Mutating a minibinder against the SurA PpiC domain

This site on the PpiC domain of the chaperone SurA from Colwellia psychrerythraea posed a mixed chemical problem: on a largely helical surface, nonpolar side chains lay among positive charges and small hydroxyl groups. A binder had to cover the former without stranding the polar groups away from water.

Target sequence: NVEYHLGHILIEFPADASQEDLAAAKTRATKVVELLNDGSDFAKIAITSSGDANALKGGDLGWKNINEMPTLFSELINDKPKDTIVGPIRTGLGYSIVKVLD

Starting 66-residue minibinder: MKALKKELKKIKKALEASPAKEEEDAFAVDSVGRMLSNPKISDAEKRARFALFVGWATAKLERAAQ

Here is the predicted structure of the unmutated complex.
Amino acid sequence: NVEYHLGHILIEFPADASQEDLAAAKTRATKVVELLNDGSDFAKIAITSSGDANALKGGDLGWKNINEMPTLFSELINDKPKDTIVGPIRTGLGYSIVKVLD
Amino acid sequence: MKALKKELKKIKKALEASPAKEEEDAFAVDSVGRMLSNPKISDAEKRARFALFVGWATAKLERAAQ
């Protein structure tokens, strides 16, 4: 019954990504994490950079129950304080970066 | 989308010339360029996201001029 307010940024790579495409996406995703850790606004980066459907909402996923997310993410988010940044994590679509908003 | 890419180039030059330019700005400009070129994103979504970026960039440039 634990819920987290989460933000998500997806740095996509193409479905037919080459090793070069994968490396470029990882570099961009790593840069996003660096910018966030340096104080950049998560919502602004999501709006300019995210390939996720929630980009216009600043990456806002709303409140999510721990059971409503993939196990990979739930284990990394569980018991983490507000403003924790998780990622970049490679998924089938790209590199995901998650922020605990509340 | 041609008009938005032209405006993006103007904003890029203004941010690069600003004494307040930051690494975040270059990343944002590059990311917006990629977003505008992404065929999976509707024109309506591209315009909405671009407008938000312009608002942020304009406010930054105005603050830097004070």

No affinity measurements support these outcomes; they, like the structures, are computed predictions. Each trial mutated the reference, the best design up to that point, and was compared with it.

Trial 1 combined Ser31→Thr in binder helix 2 with Ala48→Tyr and Arg49→Lys in helix 3. Ser31 had hydrogen-bonded to target Arg28 and Ser49, Ala48 had touched target Leu56, and Arg49 had hydrogen-bonded to the target backbone at Ile47 and Ser50. Predicted binding was far weaker. The binder could not be placed reliably, so no contacts were available to single out a cause.

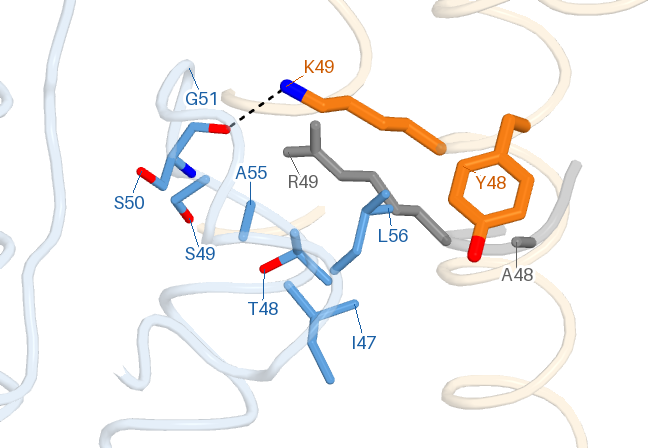
Arg49→Lys and Ala48→Tyr near target Ile47, Ser50 and Leu56, with old side chains gray, new ones orange and target residues blue. The close-ups each come from a single predicted structure, whose polar contacts are dashed; the discussion ignores those that don't recur across predictions.

Trial 2 made Glu24→Gln and Arg34→Leu in helix 2, plus Arg49→Val. Glu24 had hydrogen-bonded to target Ser40, Arg34 had lain against target Arg28, and Arg49 had held the target backbone. The modelled interface deteriorated sharply. The binder moved, with Val49 on target Phe73, Gln24 grazing target Glu75 and Leu34 lacking a lasting partner. Lost hydrogen bonds may have released the original arrangement.

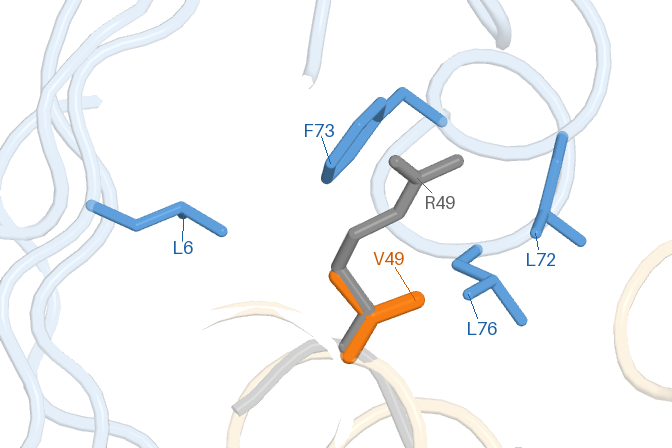
Arg49→Val near target Leu72 and Phe73, with the old binder overlaid on the new pose.

Trial 3 introduced Asp30→Trp, Ser31→Val and Arg34→Gln. All three original residues had met target Arg28, by salt bridge, hydrogen bond and packing, respectively. The set was predicted to be very harmful. No dependable binding geometry emerged. Nonpolar replacements may have suited this polar patch poorly, but their effects could not be separated.

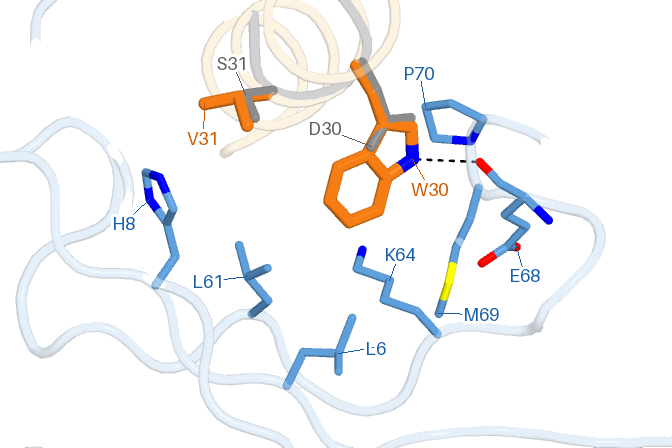
Asp30→Trp and Ser31→Val with target His8, Leu61 and Met69, the old binder superimposed on the new pose.

Trial 4 tested Arg49→Leu alone. Besides its backbone hydrogen bonds, the arginine had rested on target Ile47 and Leu56. Predicted binding was weaker. The binder relocated, bringing Leu49 against target Met69 and Phe73. A leucine side chain cannot donate hydrogen bonds, so arginine's bonds had probably helped fix the binder's position.

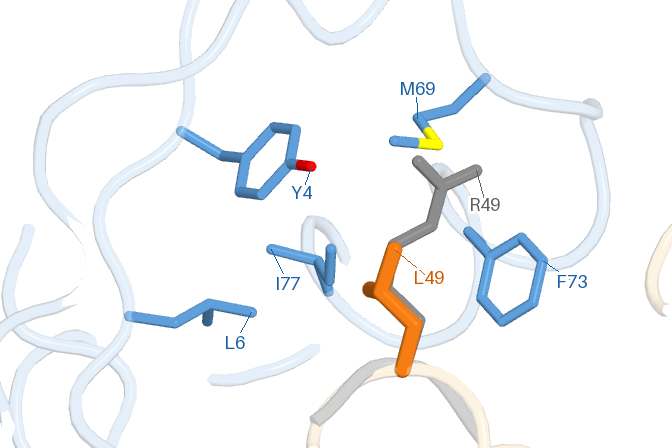
Arg49→Leu beside target Met69 and Phe73, with the old binder aligned to the new pose.

Trial 5 brought together Arg34→Asp, Asn38→Tyr and Ala48→Ile. Arg34 had bordered target Arg28, the loop residue Asn38 had brushed target Glu12, and Ala48 had met target Leu56. The modelled interface deteriorated greatly. Asp34 nevertheless formed a salt bridge with target Arg28, Tyr38 hydrogen-bonded to target Glu12, and Ile48 kept the leucine contact. Losses elsewhere, including binder Asp30's salt bridge and one backbone bond from binder Arg49, may have offset these gains.

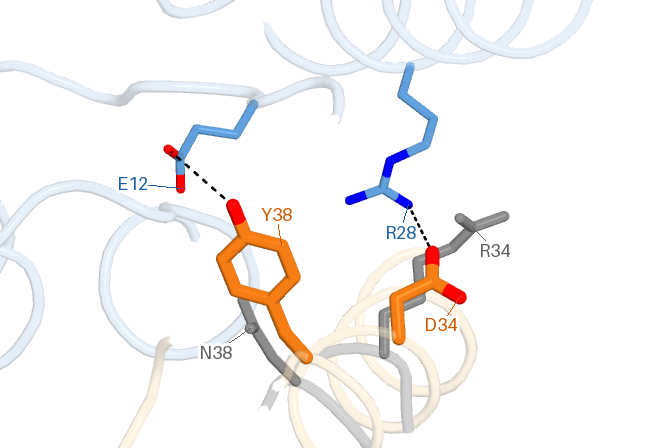
Arg34→Asp and Asn38→Tyr with target Arg28 and Glu12.

Trial 6 made only Arg34→Glu, replacing a positive side chain that had packed against the likewise positive target Arg28. Predicted binding was much weaker. Glu34 formed a salt bridge with that arginine, while binder Asp30 lost its own and binder Arg49 stopped packing against target Ile47. The neighboring acids may have competed, as in trial 5, although the contacts did not explain so large a drop.

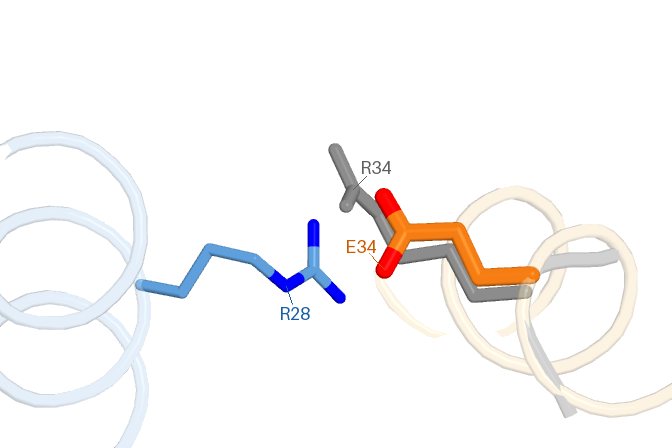
Arg34→Glu beside target Arg28.

Trial 7 combined Arg34→Asp, Ala48→Val and Arg49→Phe. Arg34 had touched target Arg28, and the other two had shared target Leu56. The combination was predicted to be harmful, leaving the starting design as the reference. In a different pose, Asp34 had no stable partner, Val48 met target His8, Leu61 and Val98, and Phe49 entered a nonpolar patch around target Met69 and Phe73. As with valine and leucine, a hydrophobic residue at binder position 49 seemed to encourage docking elsewhere.

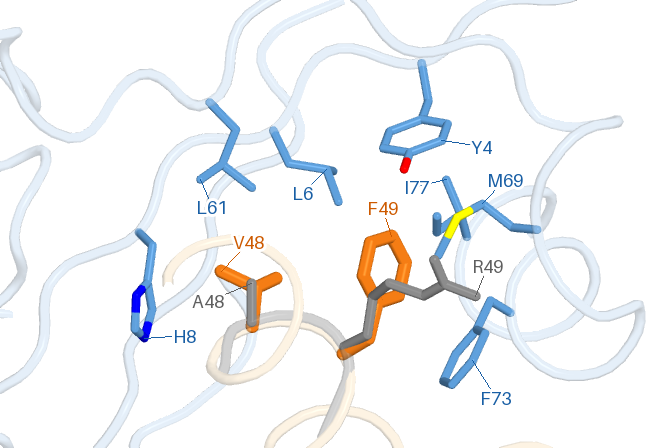
Arg49→Phe and Ala48→Val near target His8, Leu61 and Phe73, with the old binder overlaid on the new pose.

Trial 8 paired Glu23→Asp in helix 2 with Trp56→Phe in helix 3. Glu23 had formed a salt bridge with target Lys31, and Trp56 had leaned on target Lys44. The modelled interface improved, and both mutations entered the reference. Asp23 kept the bridge, while Phe56 reached target Ile47 as well as Lys44, perhaps because the smaller ring fitted more easily. Binder Asp30 and Ser31 lost their polar links to target Arg28, suggesting that those were dispensable.

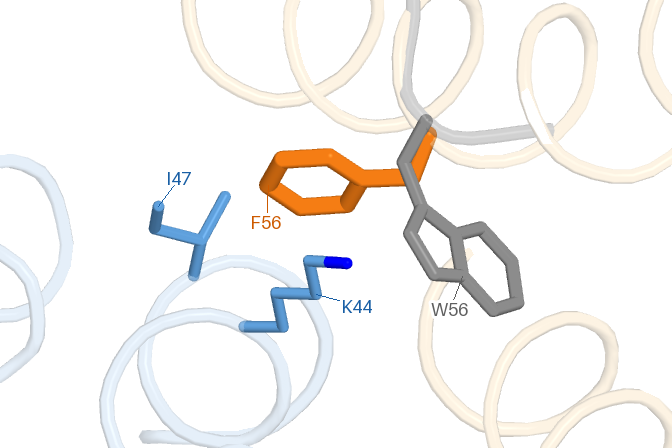
Trp56→Phe with target Lys44 and Ile47.

Trial 9 made Glu7→Lys, at a helix 1 position without steady target contact, and Asp23→Glu, at the bridge to target Lys31. Predicted binding was about the same, and the reference stood. Lys7 found no partner, and Glu23 retained the bridge. Either acid apparently served, pointing to Phe56 as the likelier source of the preceding gain, though Lys7 kept the comparison from being clean.

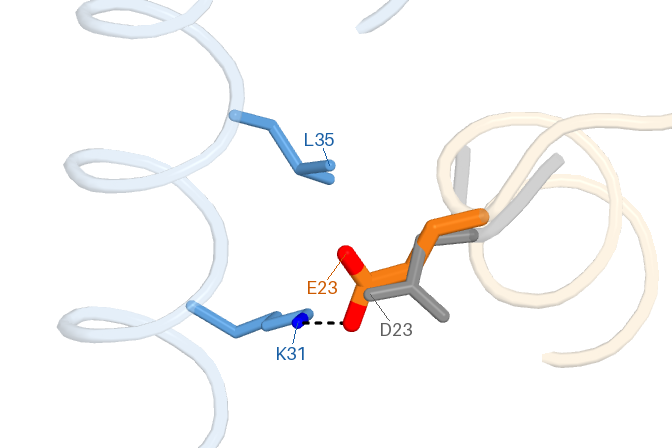
Asp23→Glu near target Lys31 and Leu35.

Trial 10 introduced Ala3→Lys in helix 1, Glu22→Ser in a loop and Ser37→Asn in helix 2. None of the old residues had consistently touched the target. The trio was predicted to be helpful and was carried forward. The replacements made no lasting contacts either, so the interface offered no explanation.

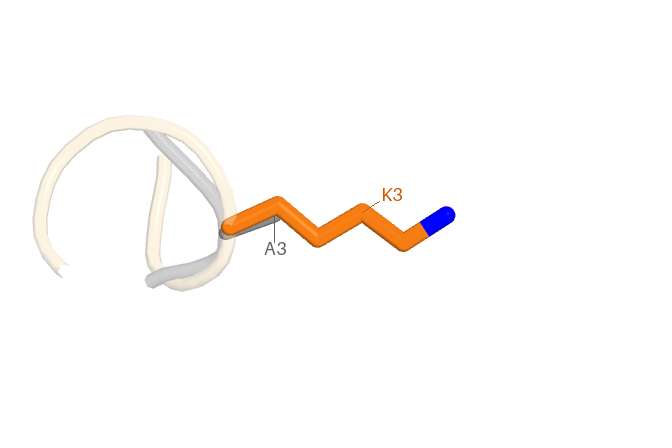
Ala3→Lys, with no target residue near enough to draw.

Trial 11 tested Ala28→Val in helix 2, where alanine had only grazed target Thr48. Predicted binding was slightly stronger, and this became the reference. Val28 packed against that threonine, its extra methyl groups plausibly filling a small gap. Binder Phe56 also reached the threonine, and binder Glu24 gained a salt bridge with target Lys44.

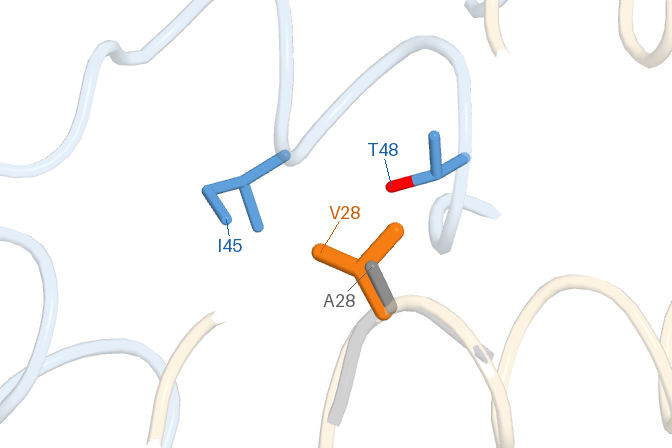
Ala28→Val beside target Ile45 and Thr48.

Trial 12 made Glu24→Val. The glutamate had hydrogen-bonded to target Ser40 and paired with target Lys44. The modelled interface deteriorated. Val24 touched target Leu35 instead, probably too short to replace the lost interactions by packing against the former partners.

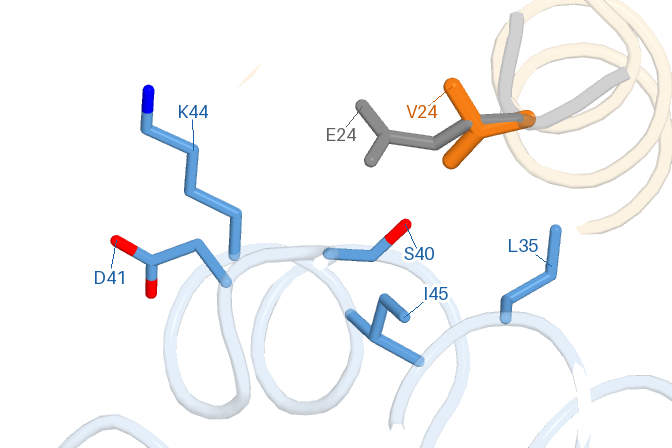
Glu24→Val among target Leu35, Ser40 and Lys44.

Trial 13 tried Glu45→Asp in helix 3, where glutamate had rested on target Leu56. The mutation was predicted to be harmless, but brought no clear gain and was not kept. Asp45 preserved the contact, which apparently did not require the longer chain.

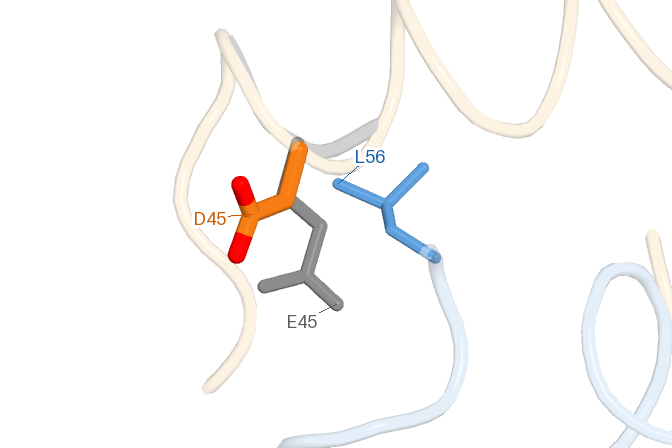
Glu45→Asp beside target Leu56.

Trial 14 combined Phe27→Val and Ser31→Thr in helix 2 with Leu52→Phe in helix 3. Phe27 had nestled among target Arg28, Lys31, Val32 and Leu35, Ser31 had hydrogen-bonded to target Ser49, and Leu52 had touched target Ile47. Predicted binding became far weaker. No trustworthy placement remained. Removing the ring may have left a cavity, or the larger residues may have crowded the interface; Thr31 had also appeared in trial 1, but never alone.

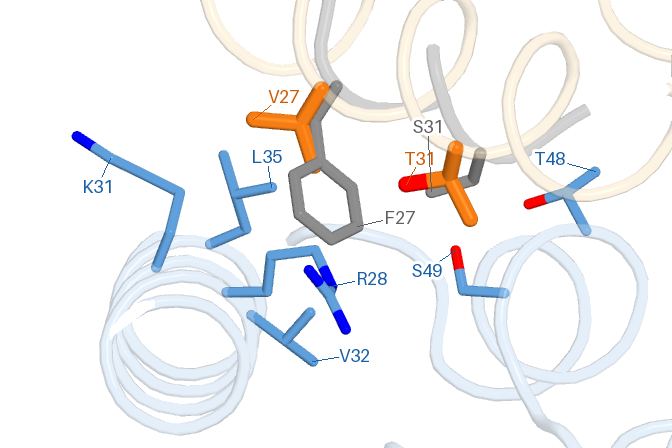
Phe27→Val and Ser31→Thr near target Arg28, Val32, Leu35 and Ser49.

Trial 15 tested Glu24→Phe, again replacing the partner of target Ser40 and Lys44. Predicted binding was essentially unchanged, and the reference kept glutamate. Phe24 lay against target Ser40, Lys44 and Ile45. Unlike valine, the ring seemed large enough to substitute packing for polar bonds.

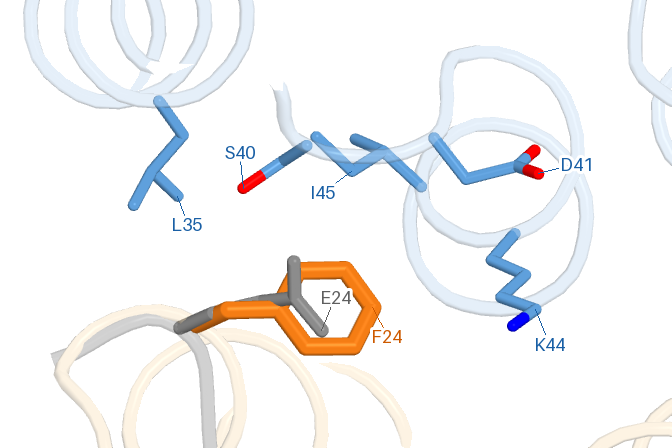
Glu24→Phe with target Ser40, Lys44 and Ile45.

The best design overall came from trial 11 and carried Ala3→Lys, Glu22→Ser, Glu23→Asp, Ala28→Val, Ser37→Asn and Trp56→Phe. Its interface was confidently modelled, and its predicted binding was far stronger than at the start.

Final sequence: MKKLKKELKKIKKALEASPAKSDEDAFVVDSVGRMLNNPKISDAEKRARFALFVGFATAKLERAAQ

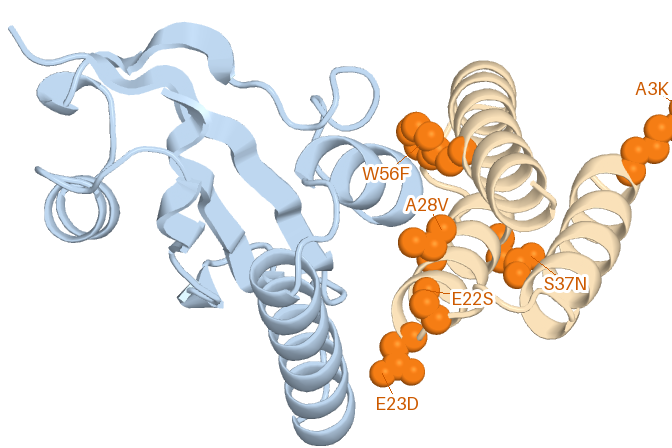
The whole final complex, with the target pale blue, the binder pale orange and side chains differing from the start as orange spheres.

The predictions favored a binder with nonpolar packing from two helices: Phe27 against target Val32 and Leu35, and Val28, Val32, Leu52, Phe53 and Phe56 over target Ile47 and Thr48. Around these, they favored arginine at binder position 49 for the target backbone, either acid at 23 for target Lys31, and a side chain at 24 long enough to reach target Ser40 and Lys44. Either acid served at binder position 45. Support for keeping binder Phe27, Ser31, Ala48 and Leu52 came only from combined mutations, and binder Val32 and Phe53 were never varied. In the binder, the predictions disfavored hydrophobic replacements at 49, valine at 24 and acids at 34, even when an acid gained a salt bridge.